# Editing a minibinder against a putative gamma-glutamylcyclotransferase

The target is a putative gamma-glutamylcyclotransferase from Chlorellaceae.

Target sequence: MVVLPSRSGIDLGSERLRHRFTIGWALMTDIFVYGTLQYPEVLRALIGRVPDLTPATLTGYRRYCVSQQVFPAIIPGEADDSVKGYTLYGLNAHEVKVMDEFESEEYVKTAGAVLNAETGRPESVLYYVWHPSLESQLERRSWSPEAFREQHLQAYTKMCIEFAAELRSRAQW

Starting binder: QDFDFEDFDEDDEEFAEFFRRKFEEKLKEFFEENPGATPEELLEFIDDFLFAFRFALRRRRFREQ

The predicted pose of the binder on its target:
């Protein structure tokens, strides 16, 4: 238990400390990423930091190229299919909102579990699954993280920086 | 940054139709959750949706060659 409600008047010494502490404890989320969000450059561009992260595997899904796009998507596959990626730990509500906005409507935020590659243990996470109505846009070829990093990461990161700046300029952000 | 329709293909048509259906769905949800919504609140909702749509289009313009 360490969720400290800020609006209930529980005071940890100062209004500034209470505010920071409440935000940090009120809503924390772990997200498994398997595509463009796994790169530090992209994370720094979108949310201003690189969360603690660990290699992980999501079973029961396959990762495909999206037709004519540089980014990938996953959909349910066979039980022995899997997707390698990373679990990002301790995202606050604002950071999650930014990532949700970045993935837009094409992906469905989904709850599940991944295997932590360092401990071998399951961990509860959220992840982004391609919307079923857009499945026809997936190609039956695996997406290559290496090729993306070599060919597209730098330019893609610039697009992410511009997105984050535009998002921050909006009134509710 | 306007979308360039000169590269519009079948996948882009499916994408646009998907977003049109999403707009209808989210608009219905908006009014259900906000029965007393003001015109200003509706316009803000529309602006937020259009921002998401424009970004999704921008991300798609970043095409694999």
């Amino acid at each position: 238990m360490v969720v400290l409600p800020s609006r209930s008047g529980i005071d940890l010494g100062s209004e500034r400390l209470r505010h920071r502490f409440t935000i940090g404890w009120a809503l924390m989320t772990d997200i498994f990423v398997y595509g463009t969000l796994q790169y530090p450059e992209v994370l720094r561009a979108l949310i201003g930091r690189v969360p603690d992260l660990t290699p992980a595997t999501l079973t029961g899904y396959r990762r495909y190229c999206v037709s004519q796009q540089v980014f990938p998507a996953i959909i349910p596959g066979e039980a022995d299919d899997s997707v390698k990626g990373y679990t990002l730990y301790g995202l606050n509500a604002h950071e999650v909102k930014v990532m949700d906005e970045f993935e837009s409507e094409e992906y469905v935020k989904t709850a599940g579990a991944v295997l932590n590659a360092e401990t071998g243990r399951p961990e509860s996470v959220l992840y982004y699954v391609w919307h079923p109505s857009l499945e026809s846009q997936l190609e039956r070829r695996s997406w290559s993280p290496e090729a993306f990093r070599e060919q597209h990461l730098q330019a893609y990161t610039k697009m992410c920086i511009e997105f984050a700046a535009e998002l921050r300029s909006r009134a509710q952000w | 940054q306007d979308f360039d329709f000169e590269d519009f293909d079948e996948d882009d048509e499916e994408f646009a139709e998907f977003f049109r259906r999403k707009f209808e769905e989210k608009l219905k949800e908006f009014f259900e959750e906000n029965p007393g919504a003001t015109p200003e609140e509706l316009l803000e909702f529309i602006d937020d949706f259009l921002f998401a749509f424009r970004f999704a289009l921008r991300r798609r313009r970043f095409r694999e060659q």

All structures and binding changes here come from a computational model judging predicted interfaces, and none is measured.

## Step 1: F51M, R59K, E64R

Our reference, always the best design so far, begins as the starting binder. On its second helix, F51 rests against target F163, E166, L167 and R170, while R59 touches target F71, hydrogen-bonds to nearby backbone and pairs with E103 and E106. The binder's loop residue E64 has no steady partner. Are these edits beneficial, detrimental or neutral?

Detrimental, the model predicts. M51 keeps only target L167 and R170, K59 gives up target E106, and R64 grazes target Q68. Losing the aromatic ring may be costly, but no edit is tested alone.

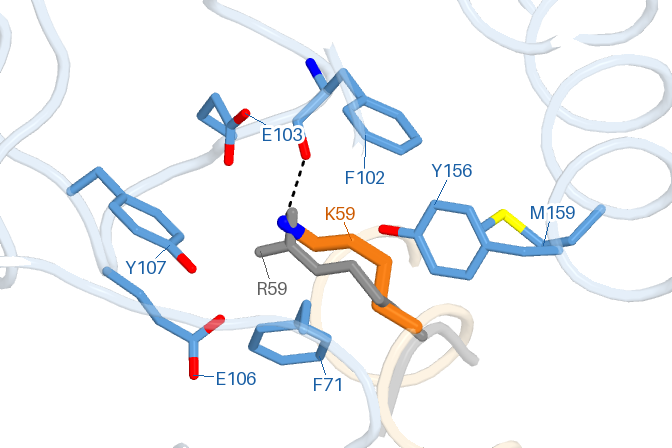
R59K, with the old side chain gray, the new one orange, and target residues including F102, E103 and E106 blue. Only one of the repeated predictions is pictured each time, with dashes for its possible hydrogen bonds; the text follows the consensus of the predictions, so the two can differ.

## Step 2: D47M, A56G, R59F

Binder D47 forms a salt bridge with target R170, A56 brushes target S104 and E106, and R59 pairs with target E103 and E106. If we order this variant, should we expect better or worse binding?

Worse, by prediction, and the binder cannot be placed reliably. Removing charged partners could be responsible, as could putting flexible glycine in a helix.

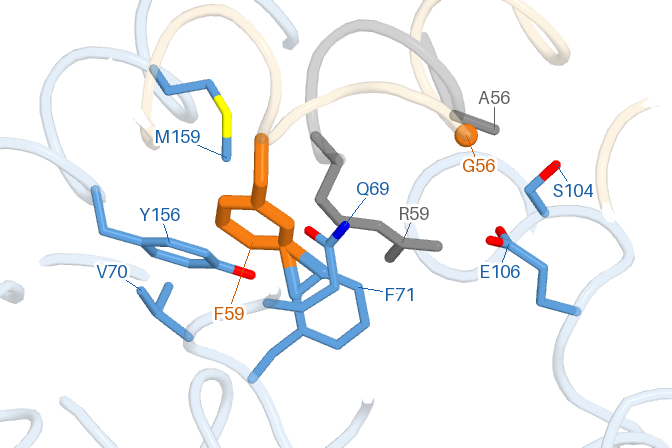
R59F and A56G, with target F71, S104, E106 and M159.

## Step 3: E14T, F18Y, R59H

On the binder's first helix, E14 hydrogen-bonds to target S136, and F18 lies against target E105, E106, H131 and L134. Binder R59 still holds its acidic partners. Would we be glad or sorry to have ordered these edits?

Probably sorry, as predicted binding gets far worse. No trustworthy pose emerges to explain why, though histidine, shorter and mostly uncharged, is unlikely to reproduce arginine's bonds.

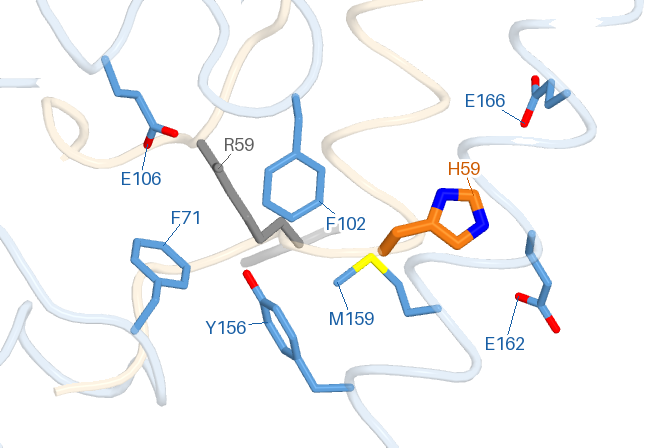
R59H laid onto the reference's pose, with target F71, F102, E106 and M159.

## Step 4: R60W, E64D

Binder R60 leans on target Q69, pairs with E106 and hydrogen-bonds to Q137, whereas binder E64 has no lasting contact. Does this variant gain or lose affinity?

It loses a great deal of predicted affinity, and its position on the target becomes uncertain. Bulky tryptophan among polar partners is a likelier cause than the shortening of an idle acid.

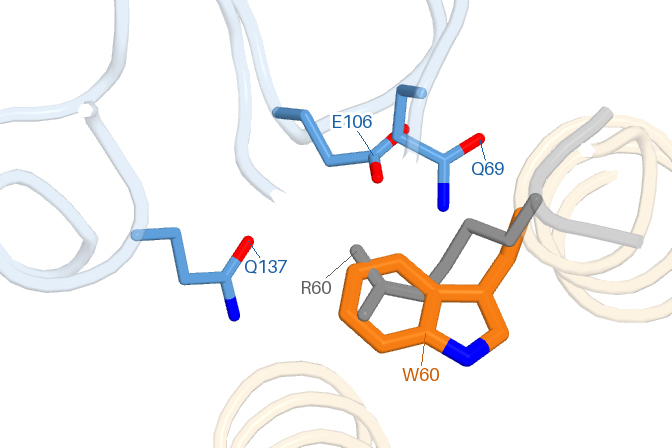
R60W, with target Q69, E106 and Q137.

## Step 5: K26R, R59K

Binder K26 pairs with target E105. R59 reaches target F71, E103, E106 and the backbone of F102. How does swapping lysine and arginine at these positions look for binding?

Promising: predicted binding improves, and both edits enter the reference. R26 keeps its salt bridge. K59 loses the salt bridges but retains the bond to target F102 and nestles against F71, F102 and M159, which may suit its slim hydrocarbon stem. Since R59K also appears in step 1, the accompanying edits seem to separate the two outcomes.

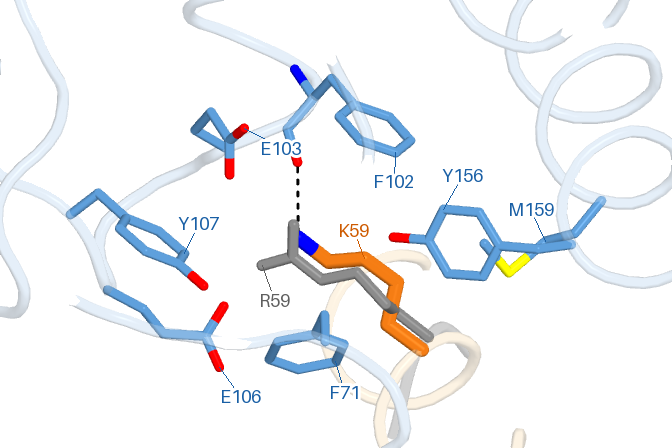
R59K, with target F71, F102 and M159.

## Step 6: A52R, F62L, E64N

Binder A52 only skims target E101 and S104, F62 covers target V70, A155 and Y156, and E64 remains unengaged. Do these edits leave the target held more firmly or less?

More firmly, in the model, and all three are carried forward. R52 forms salt bridges with target E101 and E105 and lies along S104. L62 touches just target Y156, and N64 finds no partner. A long positive side chain reaching an acidic patch is the most plausible source of the gain.

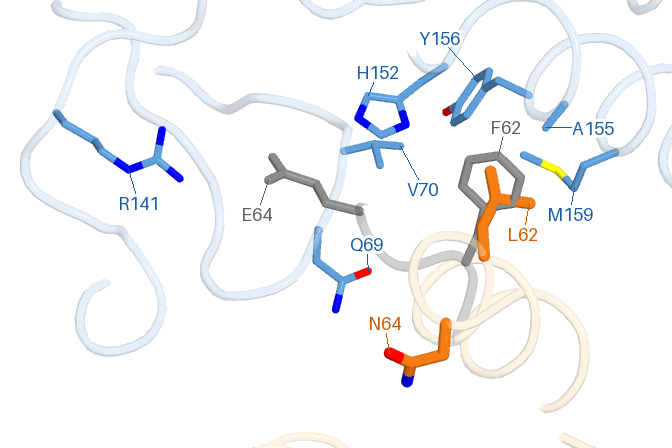
F62L and E64N, with target V70, A155 and Y156.

## Step 7: D9T, F55Y, A56S

Binder D9, in a loop, grazes target Q68. F55 sits against target F102, M159 and F163, and A56 scarcely reaches target S104 and E106. Should we call this set helpful, harmful or neutral?

Helpful for predicted binding, so it becomes the reference. Y55 stays on target M159 and F163 while hydrogen-bonding to E166 and the backbone of E162. S56 bonds to target S104 and E106, and T9 has no steady contact. The hydroxyls at 55 and 56 probably satisfy nearby polar groups, outweighing the salt bridge that binder R58 loses with target E166.

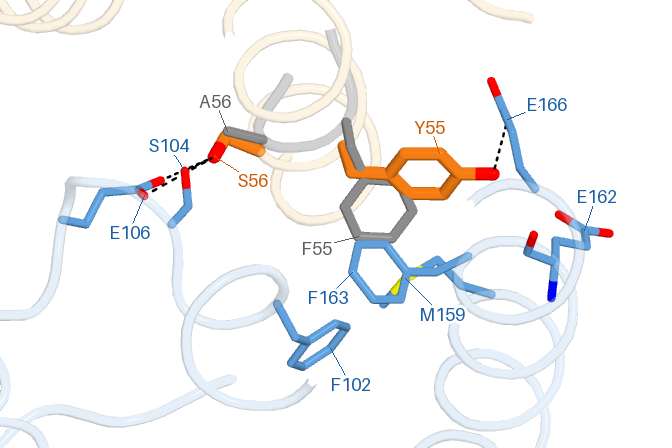
F55Y and A56S, with target S104, E106, E162 and E166.

## Step 8: F19I, K22L, K59I

Binder F19 contacts target E105 and E106, K22 touches target E105 and bonds to H131, and K59 bonds to the backbone of target F102. Would an order for this variant bring a stronger or a weaker binder?

A far weaker one is predicted, with no dependable pose. Leucine and isoleucine side chains offer neither hydrogen bonds nor positive charge, which may matter on so acidic a surface.

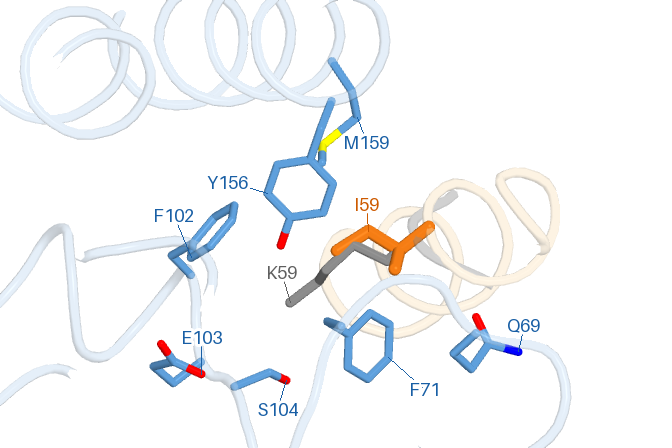
K59I, with target F71, F102, E103 and M159.

## Step 9: R52K, K59Q

Binder R52 bridges target E101 and E105, while K59 lies among target F71, F102 and M159. Is this an order we would welcome or regret?

Probably regret, since computed binding falls steeply. The model cannot settle on a placement, so contacts give no explanation. Lysine may span the two acids less well than arginine, and glutamine, though still a hydrogen-bond donor, lacks a charge.

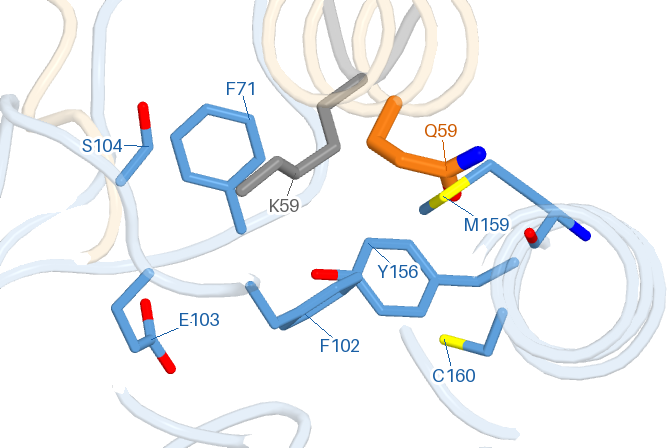
K59Q laid onto the reference's pose, with target F71, F102 and M159.

## Step 10: E44F, F49D, R52Y

Binder E44 brushes target Q172, F49 rests on target E105, and R52 pairs with target E101 and E105. Is affinity gained or lost here?

Much is lost, according to the model. F44 grazes target L4, D49 pairs with target R7, and Y52 meets target R7, E101 and L167, hydrogen-bonding to E101. The binder's first helix also sheds contacts with target E106 and H131. Removing a positive charge and adding a negative one near target E105 probably costs more than the new contacts return.

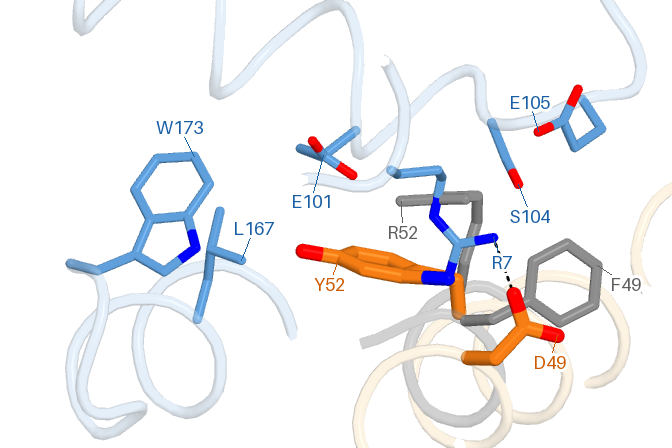
R52Y and F49D, with target R7, E101, E105 and L167.

## Step 11: F18H, K22D, Y55D

Binder F18 and K22 both touch target E105 and H131, while Y55 spans target M159, E162, F163 and E166. What is the outlook for binding?

Very poor: predicted binding deteriorates sharply. H18 finds hydrogen bonds to target S133 and the backbone of E105, but D22 puts a negative charge beside that same glutamate, and D55 retains only target F163. Repulsion and lost packing are both likely contributors.

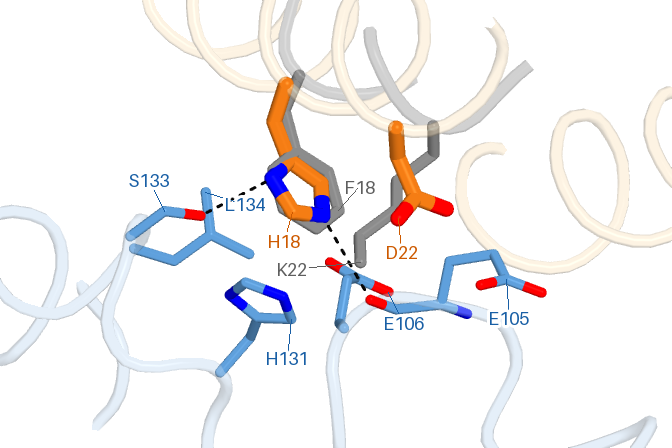
F18H and K22D, with target E105, H131, S133 and L134.

## Step 12: F19M, K22R, R58K

Binder F19 lies on target E105 and E106, K22 bonds to target H131, and R58 touches target M159 and pairs with E162. Does the hold on the target tighten, loosen or stay as it is?

It is predicted to tighten, and the reference takes all three edits. R22 trades the hydrogen bond for a salt bridge with target E105. M19 keeps only target E105, and K58 hardly reaches target E162. With those contacts shrinking, the new charge pair is the likeliest explanation.

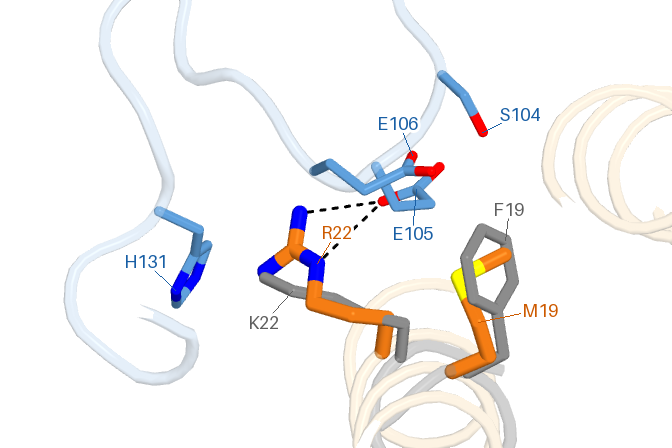
K22R and F19M, with target E105, E106 and H131.

## Step 13: F18V, F51T

Binder F18 covers target E105, E106, H131 and L134, and F51 covers target E101, F163, E166, L167 and R170. Is this pair of edits beneficial, neutral or detrimental?

Strongly detrimental in the prediction. V18 reaches only target L134, and T51 merely hydrogen-bonds to target R170. Small side chains apparently cannot replace the broad rings, and both branch close to the backbone, which helices tend to disfavor.

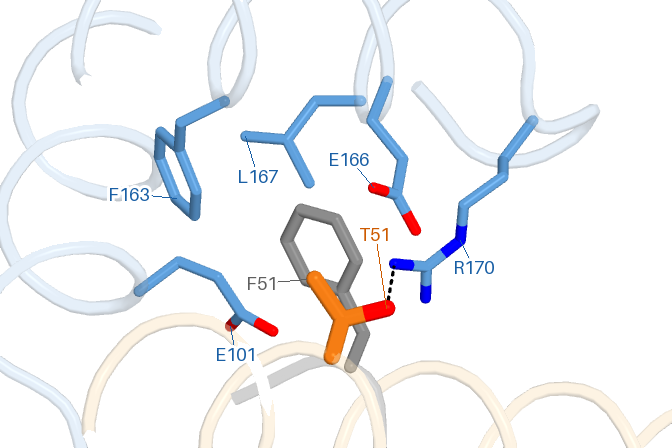
F51T, with target F163, E166, L167 and R170.

## Step 14: A16L, E17A, E44Q

Binder A16 and E17 make no lasting target contact, and E44 just skims target R170. If we order this one, will it bind better or worse?

Neither: predicted binding is about the same, so the reference stays. L16 and A17 remain unengaged, and Q44 settles against target Q172. These positions probably lie too far from the heart of the interface for such edits to count.

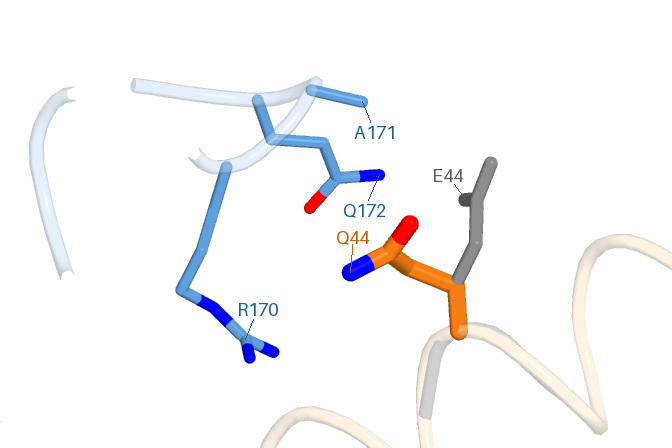
E44Q, with target R170, A171 and Q172.

## Step 15: D11M, K59T, N64Q

Binder D11 hydrogen-bonds to target S67 and Q137, K59 bonds to the backbone of target F102, and N64 is free. Would ordering this variant please or disappoint us?

It would probably disappoint, because modelled binding gets worse. M11 and Q64 have no steady partners, and T59 touches target F71, Y156 and M159 without the backbone bond. Lost hydrogen bonds at either 11 or 59 could explain the drop.

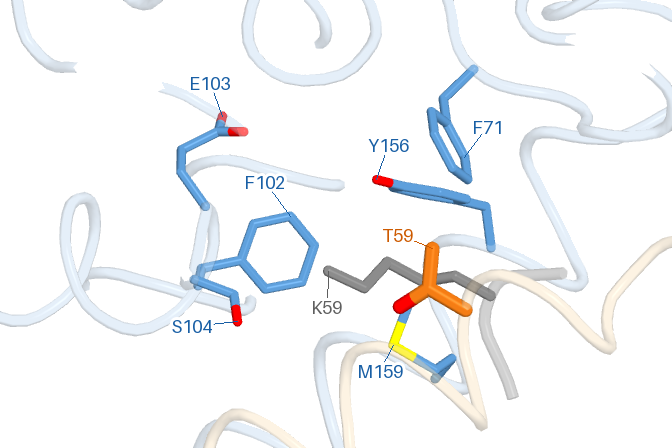
K59T, with target F71, F102, Y156 and M159.

## Step 16: F51Y, R54L, K58S

Binder F51 occupies the patch around target F163 and L167, R54 pairs with target E166, and K58 grazes target E162. Does affinity rise or fall?

Predicted affinity falls a long way. Y51 keeps only target E166 and R170, L54 loses contact, and S58 brushes target M159. The unedited binder Y55 also loses its hydrogen bonds. The added hydroxyl may displace the ring from its hydrophobic seat, though the missing positive charges could matter as much.

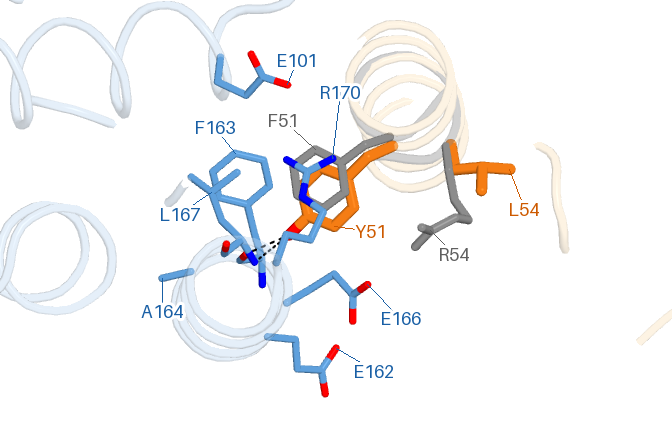
F51Y and R54L, with target F163, E166, L167 and R170.

## What the target wants from a binder

The best design is the reference from step 12, predicted to bind far better than the start, with a confidently modelled interface. It carries F19M, K22R, K26R, A52R, F55Y, A56S, R58K, R59K and F62L on its helices, and D9T and E64N in loops.

Final binder: QDFDFEDFTEDDEEFAEFMRRRFEERLKEFFEENPGATPEELLEFIDDFLFRFRYSLKKRRLRNQ

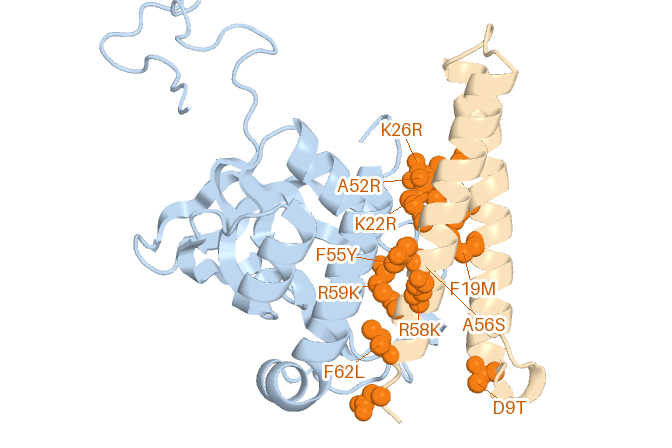
The whole final complex, with the target pale blue, the binder pale orange and side chains that differ from the start as orange spheres.

Because edits always come in groups, each position's role is an inference. The predictions favor positive side chains facing the target's acidic stretch from E101 to E106. Arginines at binder positions 22, 26 and 52 converge on target E105, with R52 also reaching E101, while a small serine at binder position 56 bonds to target S104 and E106.

They also favor broad rings on the binder: phenylalanine at 18 against target H131 and L134, phenylalanine at 51 against target F163 and L167, and tyrosine at 55 to combine packing with hydrogen bonds. Binder position 59 appears to want a long positive side chain that reaches the backbone of target F102, with lysine in the best design. Binder D11 and R60 supply further polar contacts.

The predictions argue against acids near target E105, smaller replacements for those rings, tyrosine at binder position 51, tryptophan at 60 and uncharged residues at 59, all of which appear only in variants expected to bind less well.